A lone proline sits in a loop of the target, a response regulator from Chloroflexota, beside a helix that presents leucine and methionine side chains bordered by lysines and arginines. Loop and helix together form the site addressed here by a 70-residue minibinder.

Target sequence: MPASPAVLYVEDDPRSCKLMKMLLNKRMDLQHVTIFEDSYNFLEHVEDLEPRPDIIFLDIHVPPLDGFEMLAMLRGLEWTRQVPIVALTASVMNEEISRLRTAGFNGCLAKPLNLSAFPDMLNRILGGEVIWSIVEY

Starting binder sequence: SDEEKEREKEELVEEFEQESREYLEAIEEMIRTGGNLDDDDKELVREQADLPVDALRAAYRRKIEAVDRQ

Predicted starting complex, target first:
């Protein structure tokens, strides 16, 4: 039986966190879902995760850090080199997309997330697909 | 022509309404087939489904405005 993938989701909006937890844990039956509602002591909390995440979603604005700062801290950990780190953004500007690519994100999903499409999208990313989806909702 | 622009805008409105309906129907199907969801989960999903619809509406509004600027 394939192992349940471990997901880290970093987002400061409580309703978004509750929705994502429900979607991943209950709808997709994923057993290892961790949600950080802020970025205080971010690296310490990441290093305490067991199991280590197979995929990380970073909202770009999660105080006190931003997604770029969190990405840089994560990439300082050797084990994250093979872990897809995907940005969540409300921005559709090409300049921001270019900045995300240059910073080293493995992909980008537009907010608000398409709840009906997200499970398939997650499986595609875990299968190695690179997704830069700026869907205008 | 002005007449063609108005027809294009009407088609965009119809596309938005169709896409919006299809998304909300998919959400209700997800709720109906999600056996692990309690009543609070279902309410949250329905409440949060408005956000993607609002984003879709904004995207179509921008397309319609672009037609006017032609």
């Amino acid at each position: 039986m394939p192992a349940s993938p471990a997901v880290l989701y970093v987002e400061d909006d409580p309703r978004s966190c509750k929705l994502m937890k429900m979607l991943l844990n209950k709808r997709m039956d994923l057993q290892h879902v961790t949600i950080f509602e802020d970025s205080y002591n971010f690296l310490e909390h990441v290093e305490d995760l067991e199991p280590r995440p197979d995929i990380i979603f970073l909202d770009i604005h999660v105080p006190p850090l931003d997604g770029f700062e969190m990405l840089a801290m994560l990439r300082g950990l050797e084990w994250t080199r093979q872990v897809p780190i995907v940005a969540l953004t409300a921005s559709v500007m090409n300049e921001e997309i270019s900045r995300l690519r240059t910073a080293g994100f493995n992909g980008c999903l537009a907010k608000p997330l398409n709840l009906s499409a997200f499970p398939d999208m997650l499986n595609r990313i875990l299968g190695g697909e690179v997704i830069w989806s700026i869907v205008e909702y | 022509s002005d007449e063609e622009k108005e027809r294009e805008k009407e088609e965009l409105v119809e596309e938005f309404e169709q896409e919006s309906r299809e998304y909300l129907e998919a959400i209700e199907e997800m709720i109906r087939t999600g056996g692990n969801l309690d009543d609070d989960d279902k309410e949250l999903v329905r409440e949060q489904a408005d956000l993607p619809v609002d984003a879709l509406r904004a995207a179509y509004r921008r397309k319609i405005e672009a037609v006017d600027r032609q």

The binder's first helix meets target Asn114, Leu115 and Arg27, and its connecting loop lies against target Lys26. Its second helix runs across target Met22, Leu19 and Pro112 to Tyr137. All structures and effects are computed rather than measured, each effect coming from a comparison of modelled interfaces. Every mutant is made from, and judged against, the current lead, initially the starting design.

The first mutant combines Thr33Asp, Leu44Trp and Asp54His, and the predicted effect is negative. Binder Leu44 lies against target Lys18 and Leu19, whereas Thr33 only grazes the target and Asp54 has no lasting contact. Tryptophan may be too bulky here, but the mutant cannot be placed reliably, so the cause is uncertain.

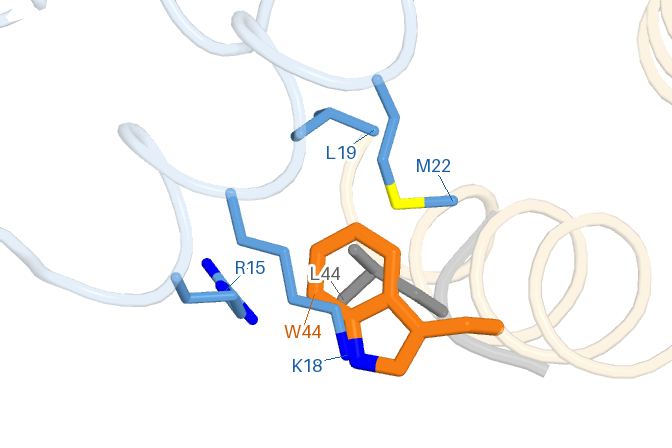
Leu44Trp near target Arg15, Lys18, Leu19 and Met22, with the old side chain gray, the new one orange and target residues blue. Each close-up shows one of several predicted models, with close polar atoms joined by dashes; some don't hold up in repeat predictions, and the text doesn't count them.

Asn36Gln, Glu47Arg and Gln48Asp together are expected to reduce affinity sharply. In the lead, binder Asn36 hydrogen-bonds to the backbone of target Lys26, Glu47 pairs with target Arg15, and Gln48 touches target Leu19. No dependable binding mode emerges. Repulsion between the new arginine and target Arg15 is one plausible contributor.

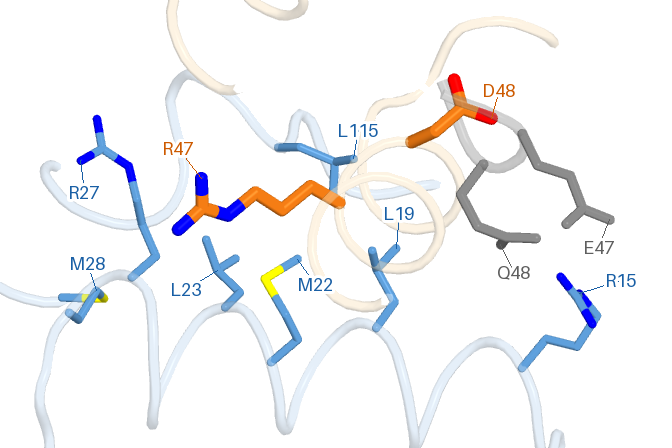
Gln48Asp and Glu47Arg, laid onto the earlier design's pose, with target Arg15, Leu19, Met22 and Leu115.

Glu47His with Pro52Asp is predicted to impair binding. The mutant, whose placement is unresolved, lacks both the acidic partner of target Arg15 and the proline that rests on target Pro112. A charged aspartate probably suits that nonpolar ring poorly.

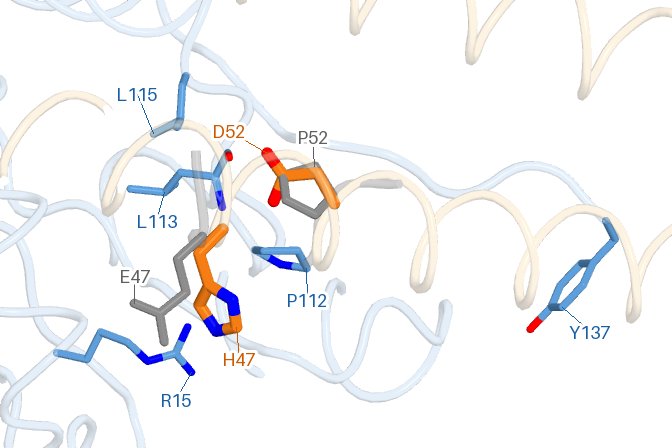
Pro52Asp and Glu47His with target Arg15, Pro112, Leu113 and Tyr137.

The single mutant Met30Tyr is expected to be a much weaker binder. Binder Met30, on the first helix, fits against target Arg27 and Leu115, and with tyrosine no convincing complex forms. A rigid aromatic ring may not fit where a flexible methionine does.

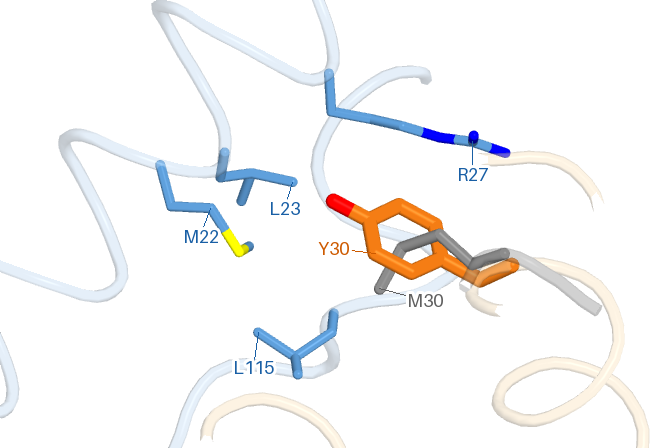
Met30Tyr with target Met22, Leu23, Arg27 and Leu115.

For Asp41Ser with Glu47Gln, the predicted effect is strongly negative. Binder Asp41 touches target Met22 and forms a salt bridge with target Lys26, as binder Glu47 does with target Arg15. The mutant's position is uncertain, but neutralizing both acids presumably weakens its attraction to the site's basic rim.

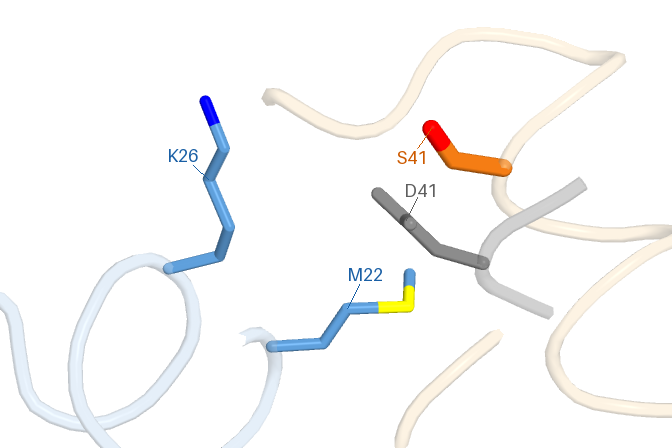
Asp41Ser with target Met22 and Lys26.

Val45Leu and Leu56Met, both on the second helix, are expected to enhance affinity, and this mutant becomes the current lead. The positions keep their respective partners, target Met22 and Tyr137, while binder Tyr23 gains contact with target Ser116. Longer nonpolar side chains may fill the interface more snugly, although neither can be credited separately.

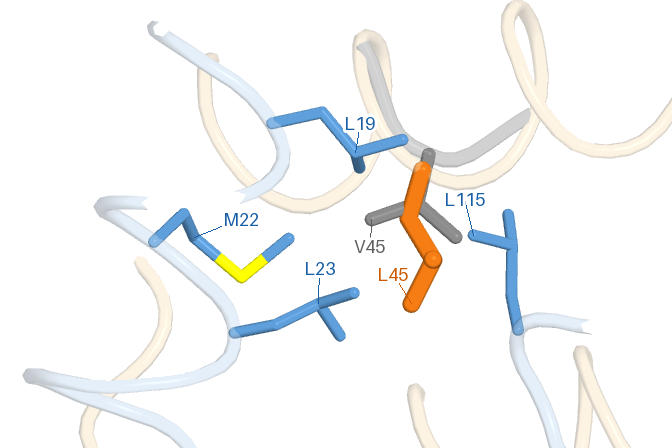
Val45Leu with target Leu19, Met22, Leu23 and Leu115.

Pro52Tyr is predicted to improve binding greatly and is carried forward. Proline touches only target Pro112, whereas tyrosine extends along target Pro112, Leu113 and Asn114 and hydrogen-bonds to the asparagine. A broad ring with a polar tip appears well matched to this loop, outweighing a lost hydrogen bond between binder Thr33 and target Arg27. Removing a proline may also relax the second helix.

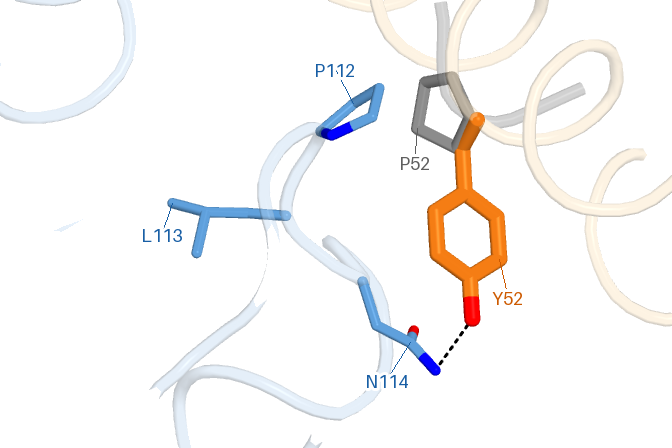
Pro52Tyr with target Pro112, Leu113 and Asn114.

Asp39Gly is predicted to be harmless but brings no gain, so it is not kept. Neither residue, early in the binder's second helix, makes lasting contact with the target.

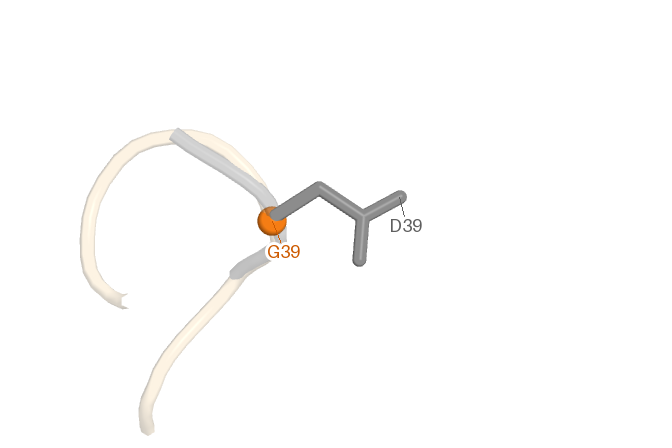
Asp39Gly, with no target residue close enough to be drawn.

The mutant bearing Met30Gln and Asn36Tyr is expected to be a weaker binder. Binder residue 30 trades packing against target Arg27 for a hydrogen bond. In the binder's loop, Tyr36 leans on target Lys26 and Arg27 but forfeits the asparagine's backbone hydrogen bond, and binder Leu37 parts from that lysine. New contacts between binder Arg62 and target Tyr137 apparently do not compensate.

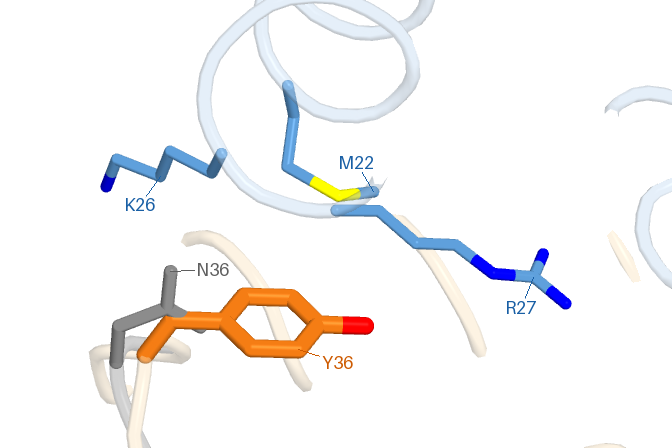
Asn36Tyr with target Met22, Lys26 and Arg27.

Glu22Val, Met30Ile and Gln48Glu have a positive predicted effect, and all three enter the current lead. Binder residue 22 stays clear of the target, and Ile30 maintains the packing against target Arg27. Where Gln48 touched only target Leu19, Glu48 also forms a salt bridge with target Arg15, meets target Pro112 and Leu115, and hydrogen-bonds to the backbone of target Leu113. Binder Leu45 now reaches target Leu115 too. Linking the target's helix and loop through glutamate is a likely source of the gain, though it is not tested alone.

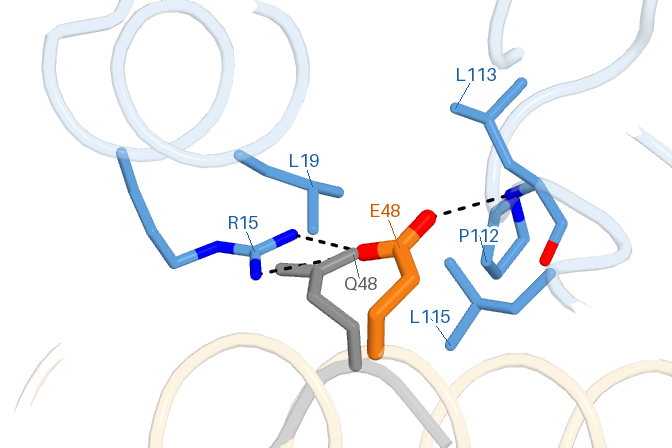
Gln48Glu with target Arg15, Leu19, Pro112, Leu113 and Leu115.

Together, Tyr23Ile, Ile27Gln and Glu48Leu are predicted to be very harmful. They remove the tyrosine that hydrogen-bonds to the backbone of target Leu115, put a polar amide where isoleucine packed against that leucine, and eliminate the charge facing target Arg15. Without a trustworthy model of the complex, these losses cannot be weighed.

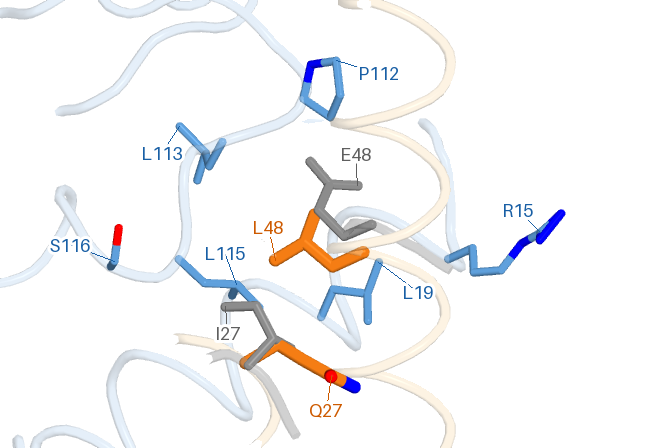
Glu48Leu and Ile27Gln with target Arg15, Leu19, Pro112 and Leu115.

Tyr23Met with Asp41Glu is expected to reduce affinity. Binder Met23 touches target Asn114 but lacks the tyrosine's hydrogen bond. Glu41 preserves the aspartate's contacts with target Met22 and Lys26, yet binder Asp38 loses its salt bridge to that lysine as binder Asn36 gains a backbone hydrogen bond to it. Either the missing hydroxyl or the rearrangement around the lysine could be responsible.

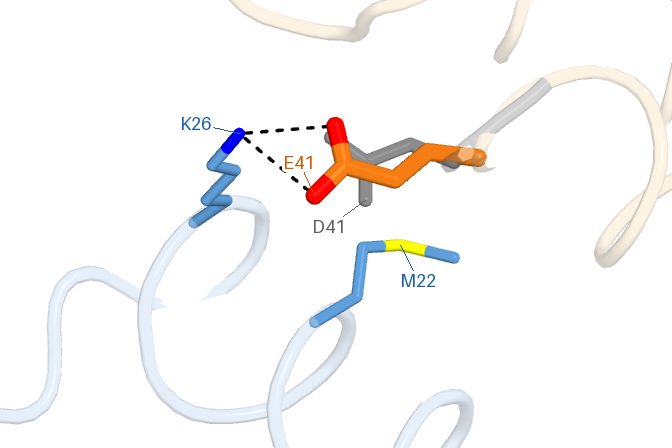
Asp41Glu with target Met22 and Lys26.

Ala26Lys and Arg62Ala leave predicted binding essentially unchanged, and the lead stands. The binder's new lysine reaches target Ser116, where alanine had no persistent contact, and binder residue 62 is disengaged in either form. An added peripheral contact seems to be worth little.

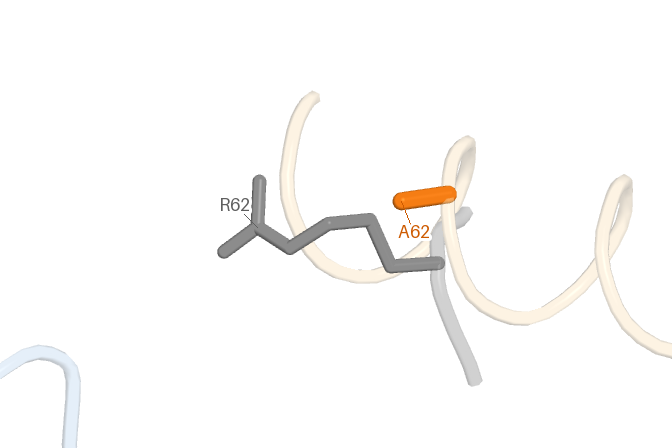
Arg62Ala, with no target residue near enough to show.

The predicted effect of Asp38Glu, Glu48Phe and Asp68Ser is neutral, and none is adopted. Binder Glu38 still pairs with target Lys26, and residue 68 lies outside the interface. Phe48 gives up the glutamate's polar bonds and loop contacts to lie against target Arg15, Ser16 and Leu19. Binder Asp40 takes over the salt bridge to target Arg15, which may offset the loss.

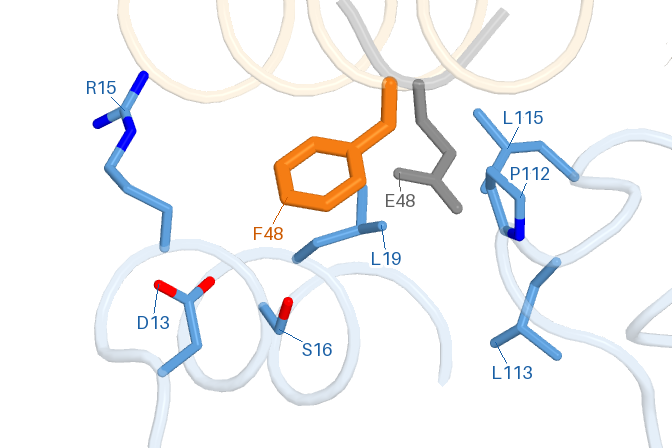
Glu48Phe with target Arg15, Ser16, Leu19 and Pro112.

Tyr23Phe, Asp38Glu and Glu48Ile are predicted to impair binding severely, and no reliable arrangement is found. Phenylalanine lacks the hydroxyl that bonds to the backbone of target Leu115, and isoleucine cannot reproduce the glutamate's bonds to target Arg15 and Leu113. Since Asp38Glu is tolerated in the preceding mutant, suspicion falls on the other two substitutions.

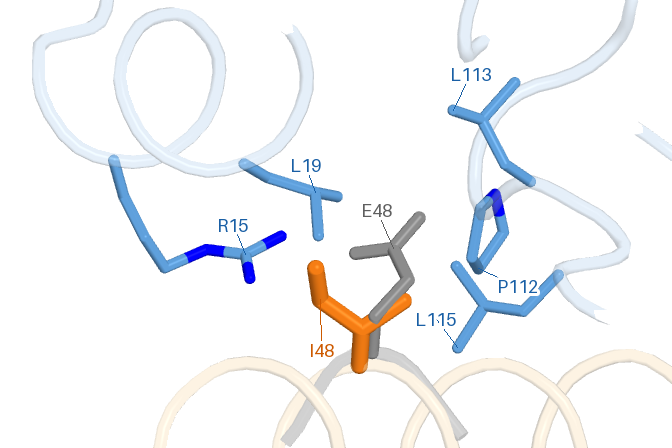
Glu48Ile, laid onto the earlier design's pose, with target Arg15, Leu19, Pro112, Leu113 and Leu115.

With Ile27Leu and Leu51Val, the design is expected to be a weaker binder. The new residues still touch target Leu115 and Pro112, respectively. Despite some added packing elsewhere, however, binder Leu45 loses target Leu115, and binder Glu48 loses target Pro112 and Leu113. Small changes in nonpolar shape seem able to unsettle neighbouring contacts.

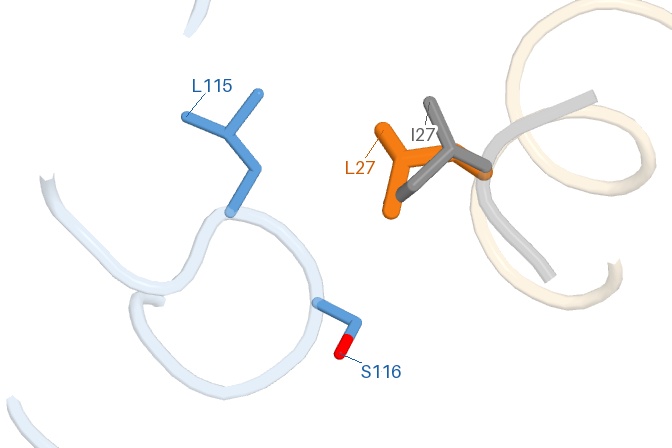
Ile27Leu with target Leu115 and Ser116.

Glu48Tyr, Leu51Met and Tyr52Thr have a strongly negative predicted effect. Binder Tyr48 retains most of the glutamate's contacts, though not the salt bridge, and Met51 stays on target Pro112. Thr52 hydrogen-bonds to the backbone of target Leu113 but loses the ring's packing along the loop and its bond to target Asn114. Given the effect of Pro52Tyr alone, this is probably the main cost.

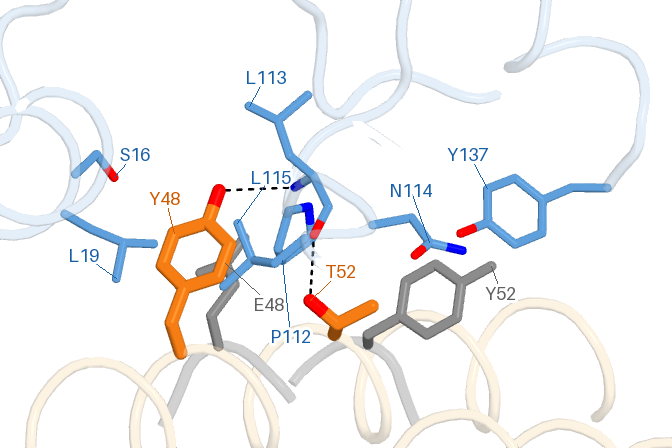
Glu48Tyr and Tyr52Thr with target Leu19, Pro112, Leu113 and Asn114.

Leu45Ile, Glu48Arg and Met56Leu are expected to leave affinity about the same and are not retained. Binder Ile45 holds target Met22 but not Leu115, and residue 56 has no stable partner before or after. Arg48 forms a salt bridge with target Asp13, hydrogen-bonds to target Ser16 and lies along target Arg15 and Leu19. Finding new partners may be what makes the charge reversal tolerable.

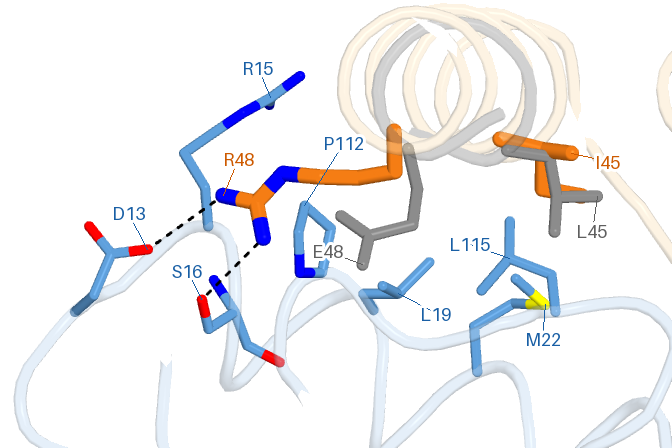
Glu48Arg and Leu45Ile with target Asp13, Arg15, Ser16, Leu19 and Met22.

Arg62Ala on its own is predicted to be harmless, without improving on the lead. Neither side chain engages the target consistently from this position late in the second helix.

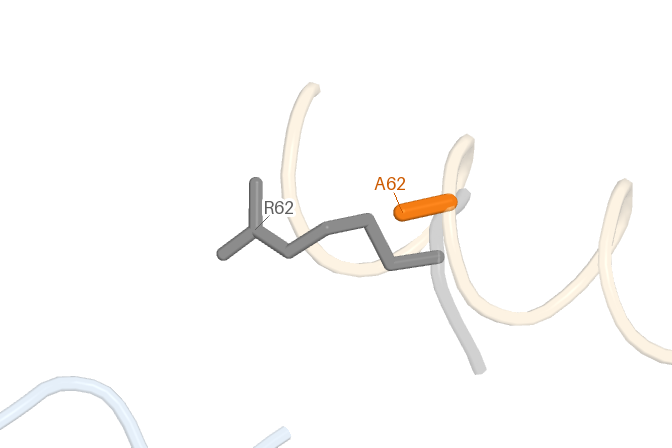
Arg62Ala, with no target residue within drawing range.

The best design overall carries Glu22Val, Met30Ile, Val45Leu, Gln48Glu, Pro52Tyr and Leu56Met. Its interface is modelled with confidence, and it is expected to be a much stronger binder than the starting design.

Final binder sequence: SDEEKEREKEELVEEFEQESRVYLEAIEEIIRTGGNLDDDDKELLREEADLYVDAMRAAYRRKIEAVDRQ

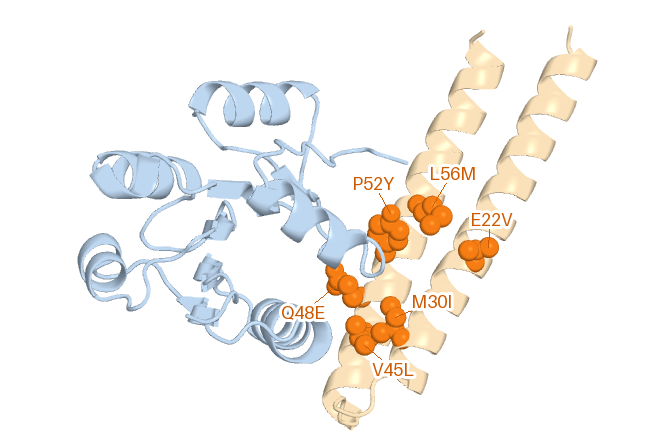
The whole final complex, with the target pale blue, the binder pale orange and side chains that differ from the start as orange spheres.

Against this target, the predictions favor a nonpolar core flanked by hydrogen bonds and acids. The clearest preference is for tyrosine at binder position 52, covering the target loop from Pro112 to Asn114. Binder Tyr23 bonds to the same loop's backbone, and every mutant lacking it fares worse, although each has other substitutions too. Aliphatic residues at binder positions 27, 30, 37, 44, 45 and 51 supply the packing, while Asn36, Asp38 and Asp41 surround target Lys26. At binder position 48, glutamate links target Arg15 to the loop, but phenylalanine and arginine are tolerated in mutants that find alternative contacts.

The predictions disfavor tyrosine at binder position 30. Less certainly, because the evidence comes from combined substitutions, they also disfavor tryptophan at 44, aspartate or threonine at 52, reshaping 27 and 51 together, and removing acids opposite the target's basic rim without compensation. Substitutions at binder positions 39 and 62, away from the interface, are expected to gain nothing.